User: Which surface of the YcgL domain-containing protein does this nanobody cover?

Target: MQREEIKTKQAQGASFDTHIIANPANPREWIVLLKKGAGTSFFLVDQQEQVESFADLNGLIEELRLLGIKGAEIHL

Starting nanobody: QLQLVESGGGLVQAGGSMRLSCAASRNIDIYTVGWHRQAPGKQRELVAKILLDMKYYADSVKGRFTISRDNTKNTVYLQMNSLKVEDTAVYYCAATDIISLDTYWGQGTQVTVSS

In silico complex, binder last:
Amino acid sequence: MQREEIKTKQAQGASFDTHIIANPANPREWIVLLKKGAGTSFFLVDQQEQVESFADLNGLIEELRLLGIKGAEIHL
Amino acid sequence: QLQLVESGGGLVQAGGSMRLSCAASRNIDIYTVGWHRQAPGKQRELVAKILLDMKYYADSVKGRFTISRDNTKNTVYLQMNSLKVEDTAVYYCAATDIISLDTYWGQGTQVTVSS
């Protein structure tokens, strides 16, 4: 799911369970999984529909705040 | 329950190639799927893992092995090229749910590399 779709769904009252996990290809980087309800999951992706990977956890957290995300689980 | 079935193992000469398959009983998009191997008298070691298109390889297999997946078949492959006698092991497929961390294992497939 791209940032603009996340913002739109949040503005419409959607709530996501947000998970921050290590990128298995680059273990010093982080990727974001968003889960809505019991069965729908999607990764935060860029404009090319590729999973976005973050080298800086502080920067990642700021991006989540701008998207309206209120909390997340970090899986080390 | 996620079930995993490995196939493709067998006997191959050194320098040869072999492809392993790991068929999952359902969609694997939220699973990190990996190949592990265990040689006699050694500890089980991670060989490669994949989440979507994000891939990791152990240093001992980089450039020789390629992990891939076919999402339409819920199947992960390990293409093994330039095989060495040291690659002889039982190869296990494992899938870890990226949220719950529950891990599911296949029963393994024997790979034997002869000189």

Model: It covers a largely hydrophobic patch of target strands, including His19, Ile21, Ile31, Leu33 and Phe43, along with loop residues such as Pro24 and Val51. Numbering runs sequentially along each chain, with no antibody scheme. All structures and binding effects here are computed, not measured.

User: Does Leu51Ile in the binder weaken or strengthen binding?

Model: It weakens predicted binding. Binder Leu51, in CDR2, rests against target Pro24 and Phe43, whereas the isoleucine variant has no reliable modelled placement. Both side chains are hydrophobic, so shape probably matters. The start remains the parent sequence, the best so far, on which each step builds.

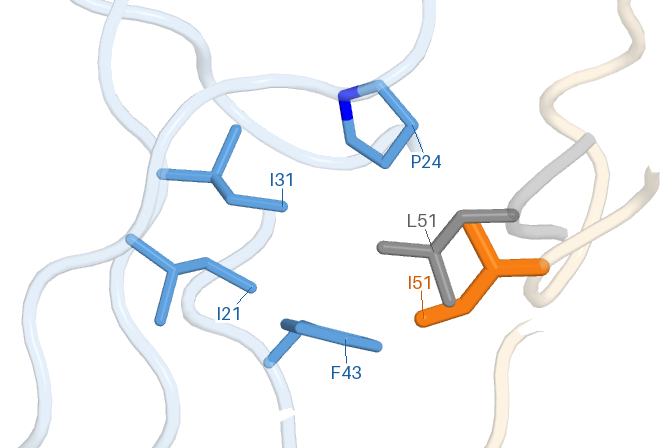
Leu51Ile near target Pro24 and Phe43, with the old side chain gray, the new one orange and target residues blue. Here and below, any dashes link polar atoms that lie close in one sampled model; only those that persist from model to model count as bonds in the text.

User: How is binding affected by Leu51Val?

Model: Negatively, in the prediction, so leucine stays. Again no dependable arrangement replaces the fit against target Pro24 and Phe43. Valine and isoleucine both branch next to the backbone, which may suit this spot less well than leucine's more distant branch.

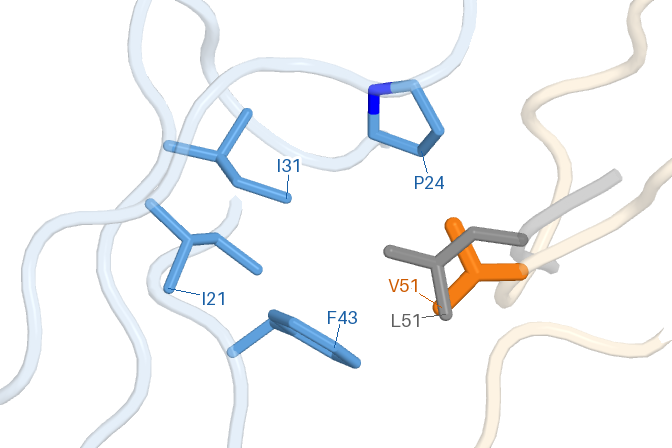
Leu51Val near target Ile21, Pro24, Ile31 and Phe43.

User: Is Asp53Gln with Met54Leu an upgrade or a downgrade?

Model: A predicted upgrade, and both CDR2 mutations join the parent sequence. Binder Asp53 has no consistent partner, while Gln53 meets target Gln50 and Val51 and hydrogen-bonds to the Val51 backbone. Binder Leu54 keeps methionine's contacts with target Ile31 and Val51 but gives up Asn23 and Pro24. Binder Leu52 also reaches target Val51. Neither mutation can take the credit alone.

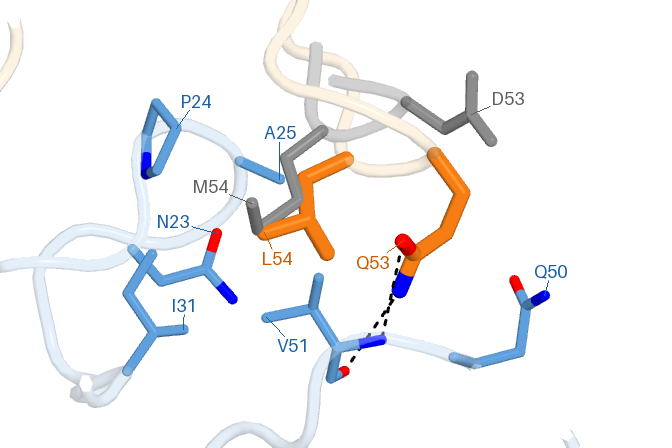
Asp53Gln and Met54Leu near target Ile31, Gln50 and Val51.

User: Say whether Leu52Gln raises binding.

Model: It does, by a large predicted margin, and Gln52 is carried forward. At this CDR2 position, both leucine and glutamine lie against target Phe43 and Val51, so the contacts don't explain the gain.

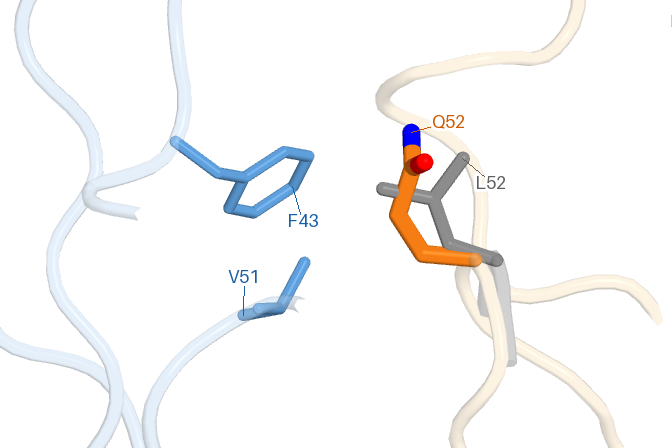
Leu52Gln near target Phe43 and Val51.

User: Tell me whether Leu54Ser affects binding.

Model: It seems to: predicted binding weakens sharply, so Leu54 stays. Leucine sits against target Ile31 and Val51, while serine only grazes Asn23 and Ala25. Binder Leu51 also loses target Phe43, and binder Ile98 loses target Leu33. A small polar side chain probably leaves the hydrophobic patch uncovered and loosens the wider fit.

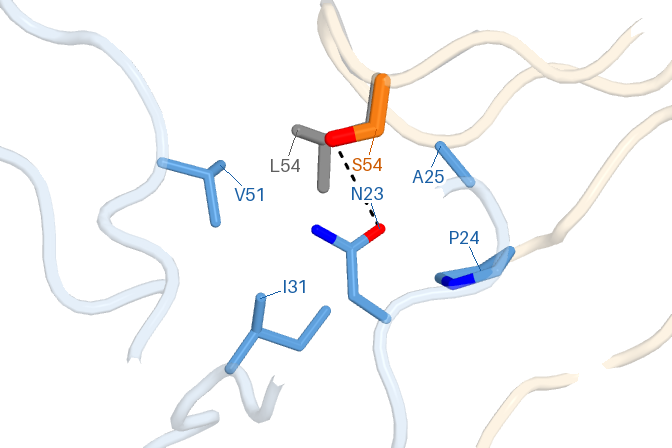
Leu54Ser near target Asn23, Ala25, Ile31 and Val51.

User: Does Tyr56Ile with Ile99Lys gain or lose affinity compared with the parent sequence?

Model: It loses much of its predicted affinity and is dropped. In the parent sequence, CDR2's Tyr56 just brushes target Pro24 and Ala25, while CDR3's Ile99 contacts target His19, Leu33 and His75. The variant cannot be placed with confidence. A charge beside Leu33 may be costly, but this step doesn't separate the mutations.

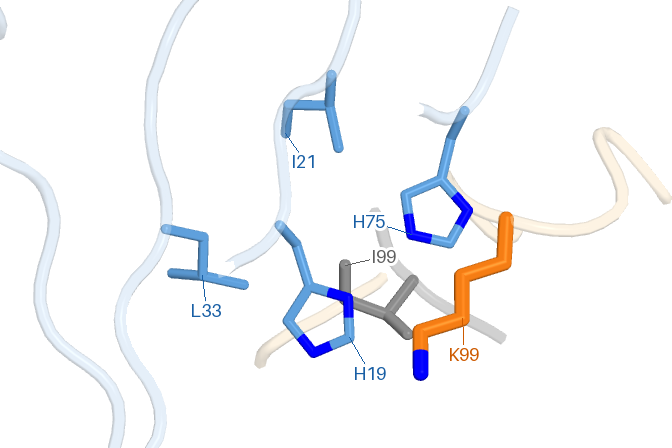
Ile99Lys near target His19, Leu33 and His75.

User: Do Leu51His and Ile98Val together weaken or strengthen binding?

Model: They greatly weaken predicted binding, and the pair is set aside. Binder Leu51 normally meets target Pro24 and Phe43, and CDR3's Ile98 meets target Ile21, Leu33 and Phe43, but the variant has no convincing bound structure. A polar ring at the already sensitive position 51 is a plausible cause, though valine's share is unresolved.

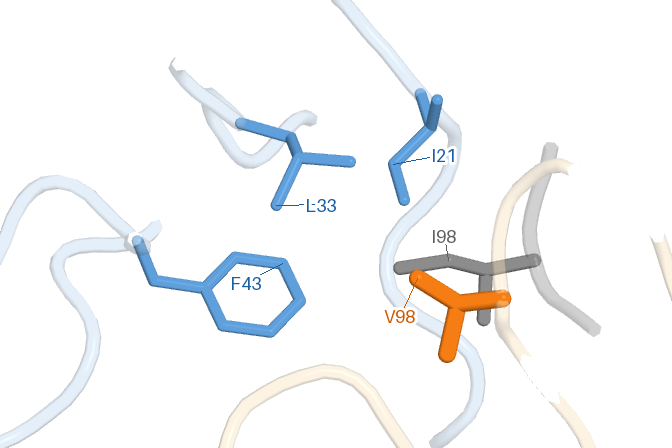
Ile98Val near target Ile21, Leu33 and Phe43.

User: How is binding affected by Lys49Val?

Model: Negatively, as modelled, so Lys49 stays. This CDR2 lysine leans on target Pro24, which valine scarcely reaches. Lysine's long hydrocarbon stem probably supplies a surface for the proline ring that a short side chain cannot.

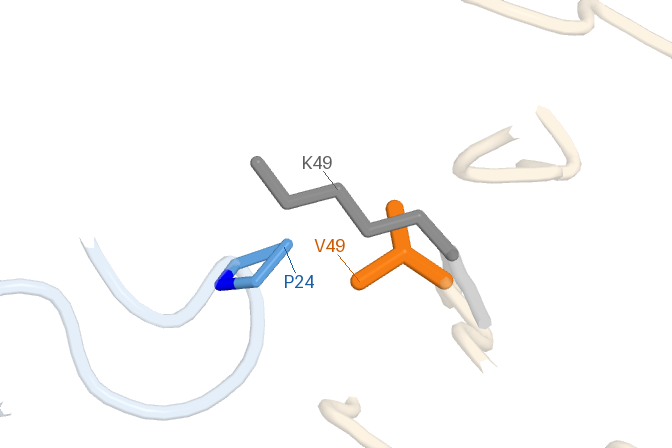
Lys49Val near target Pro24.

User: Is the variant with Ile30Glu, Leu54Ile and Lys55Gly an upgrade or a downgrade?

Model: A large predicted downgrade, so none is kept. In CDR1, Ile30 skims target Leu33, Ser41 and Phe43, whereas Glu30 forms a salt bridge with target Lys35 and a hydrogen bond with Ser41. Binder Ile54 retains target Ile31 and Val51 and adds Asn23, Pro24 and Ala25. Binder position 55 hardly meets Ala25 either way.

Meanwhile, binder Gln53 trades its hydrogen bond to the target Val51 backbone for one to Gln50. The added contacts don't explain the loss. Isoleucine's branching or glycine's flexibility might unsettle CDR2.

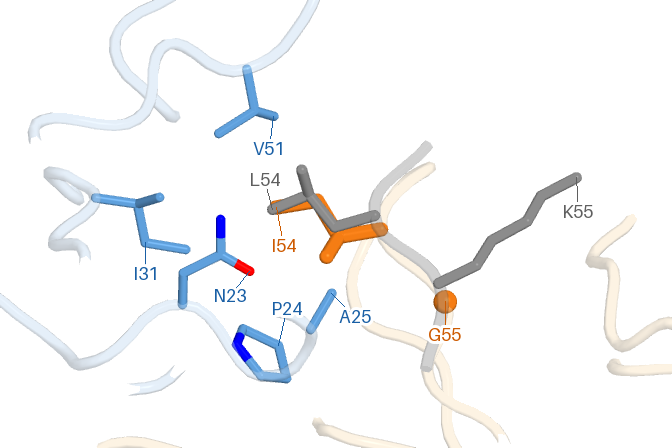
Leu54Ile and Lys55Gly near target Pro24, Ala25, Ile31 and Val51.

User: Say whether Gln53Asp with Ile99Leu raises binding.

Model: It doesn't; predicted binding is flat, and the parent sequence stands. Binder Asp53 loses packing against target Val51 but keeps the backbone hydrogen bond and the Gln50 contact, so that bond doesn't require glutamine. Binder Leu99 meets target His19, Leu33 and His75, as the equally sized isoleucine does.

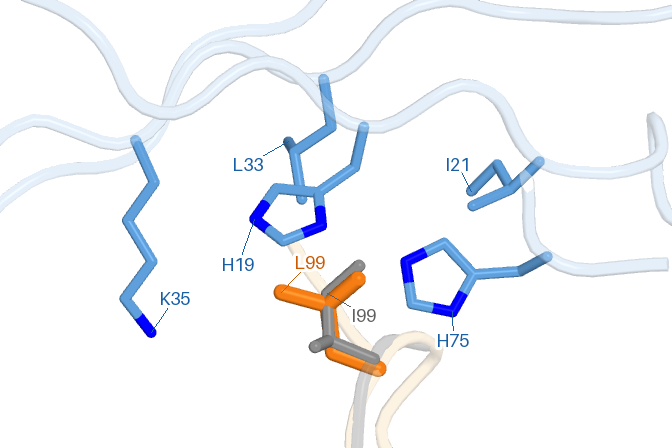
Ile99Leu near target His19, Leu33 and His75.

User: Tell me whether Ile30Leu with Ile99Leu affects binding.

Model: It doesn't appear to in the prediction, and neither is adopted. Binder Leu30 settles against target Ser41 and Phe43, which isoleucine only skims. Binder Leu99 adds target Ile21 to His19, Leu33 and His75. Both positions seem to tolerate a similar hydrophobic residue, without evident benefit from the extra contact.

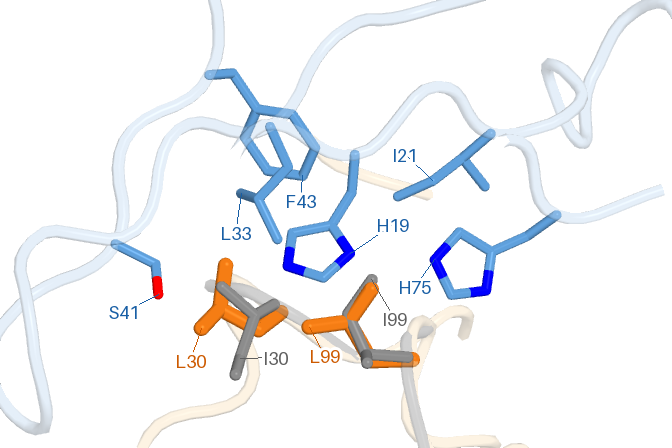
Ile30Leu and Ile99Leu near target His19, Ile21, Ser41 and Phe43.

User: Does combining Gln52Met, Asp97Glu and Ile98Val gain or lose affinity?

Model: It gains predicted affinity, and all three enter the parent sequence. Binder Met52 keeps glutamine's partners, target Phe43 and Val51. In CDR3, neither Asp97 nor Glu97 has a lasting target contact, and Val98 holds target Ile21 while releasing Leu33 and Phe43. Flexible, nonpolar methionine may suit the aromatic ring, but the contacts don't account for the gain or single out a mutation.

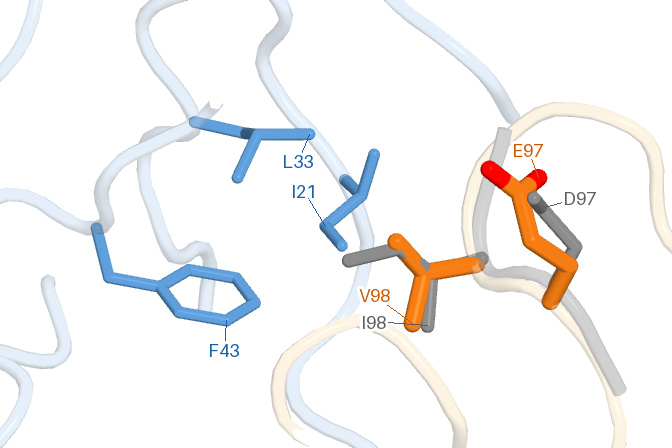
Asp97Glu and Ile98Val with target Ile21, Leu33 and Phe43.

User: Do Leu54Gln and Val98Trp weaken or strengthen binding?

Model: They weaken predicted binding severely and are discarded. In the parent sequence, Leu54 covers target Ile31 and Val51, and Val98 touches target Ile21. The variant yields no trustworthy placement. Glutamine may be too polar for its patch, tryptophan too bulky for its space, or both.

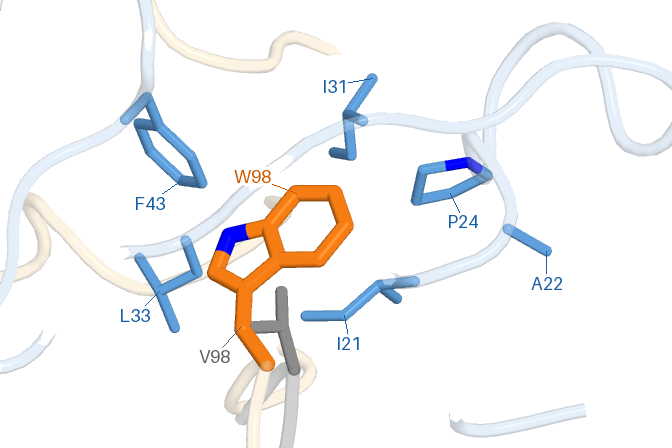
Val98Trp near target Ile21, Leu33 and Phe43.

User: How is binding affected by Ile99Val?

Model: It isn't, really, according to the prediction, so Ile99 remains. The shorter valine keeps target His19 but loses Leu33 and His75, while binder Leu54 picks up target Asn23. Isoleucine's full reach therefore seems dispensable.

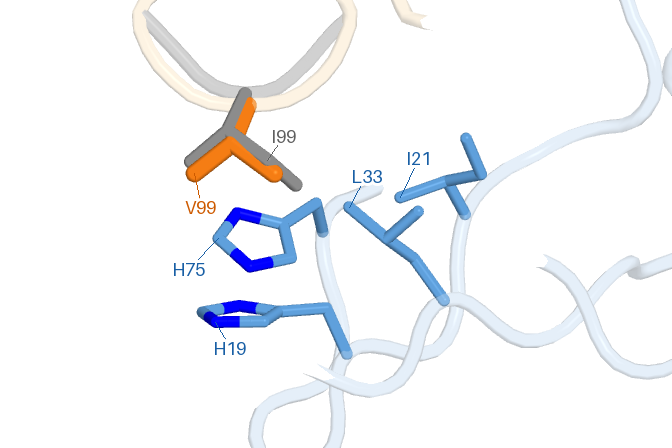
Ile99Val near target His19, Leu33 and His75.

User: Is the variant with Ile30Tyr, Met52Gln and Leu54His an upgrade or a downgrade?

Model: A steep predicted downgrade, leaving the parent sequence unchanged. Binder Tyr30 turns glancing contacts with target Leu33, Ser41 and Phe43 into close ones and hydrogen-bonds to the Ser41 backbone. Binder Gln52 keeps target Phe43 and Val51. Binder His54 meets target Asn23 and Val51 and hydrogen-bonds to the Val51 backbone, but loses Ile31. That lost hydrophobic contact may outweigh the new bonds, although the other mutations could contribute.

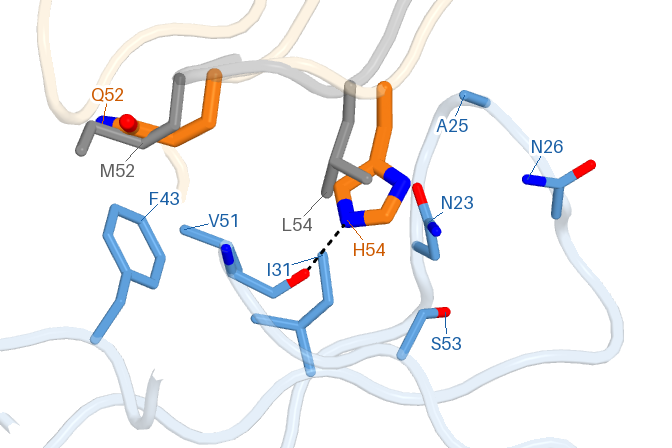
Met52Gln and Leu54His near target Asn23, Ile31, Phe43 and Val51.

User: Say whether Thr32Leu with Leu54Ser raises binding.

Model: It doesn't; it lowers predicted binding greatly, and neither is kept. In CDR1, Leu32 rests on target Pro24, which threonine only brushes. Binder Ser54, however, loses target Ile31 and merely grazes Gln50 and Val51, while binder Gln53 loses both its packing and its hydrogen bond with target Val51. Since Leu54Ser is damaging alone, serine is the likelier cause.

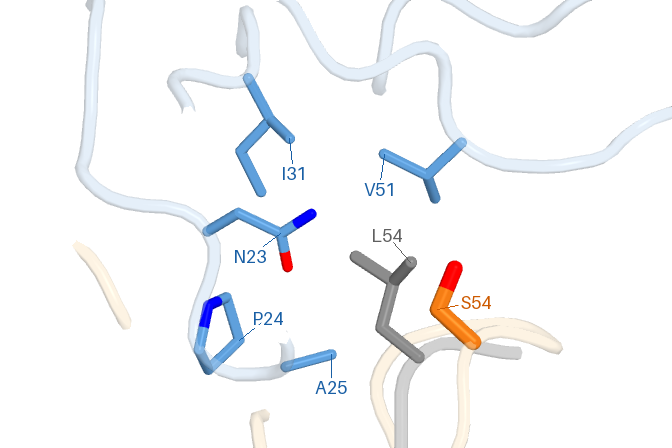
Leu54Ser near target Pro24, Ile31 and Val51.

User: Which design comes out best overall?

Model: The one carrying Leu52Met, Asp53Gln, Met54Leu, Asp97Glu and Ile98Val relative to the start. Its predicted binding is far better than the start's, and its interface is modelled with confidence.

Final nanobody: QLQLVESGGGLVQAGGSMRLSCAASRNIDIYTVGWHRQAPGKQRELVAKILMQLKYYADSVKGRFTISRDNTKNTVYLQMNSLKVEDTAVYYCAATEVISLDTYWGQGTQVTVSS

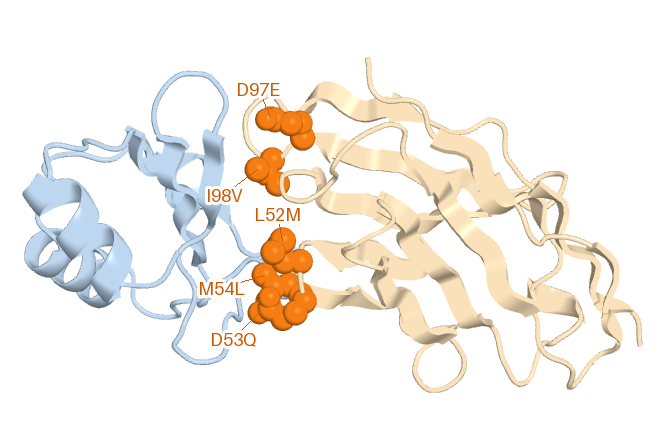
The final complex, with the target pale blue, the binder pale orange and side chains that differ from the start as orange spheres.

User: What does this target want from a binder?

Model: The predictions favor well-shaped hydrophobic packing, centered on CDR2. They prefer binder Leu51 against target Pro24 and Phe43, binder Leu54 against target Ile31 and Val51, and the long Lys49 reaching target Pro24. At binder position 52, beside target Phe43 and Val51, glutamine outranks leucine, and methionine belongs to the best combination. Binder position 53 can hydrogen-bond to the target Val51 backbone as either glutamine or aspartate.

In CDR3, they favor modest aliphatic side chains: Val98 against target Ile21, and isoleucine, leucine or valine at 99 against target His19.

They disfavor branching next to the backbone at binder position 51, valine at 49 and serine at 54. Other replacements for Leu54, histidine at 51, tryptophan at 98 and lysine at 99 also warrant caution, though they appear only in combinations. Extra CDR1 contacts bring no predicted gain in these variants, so preserving the CDR2 fit comes first.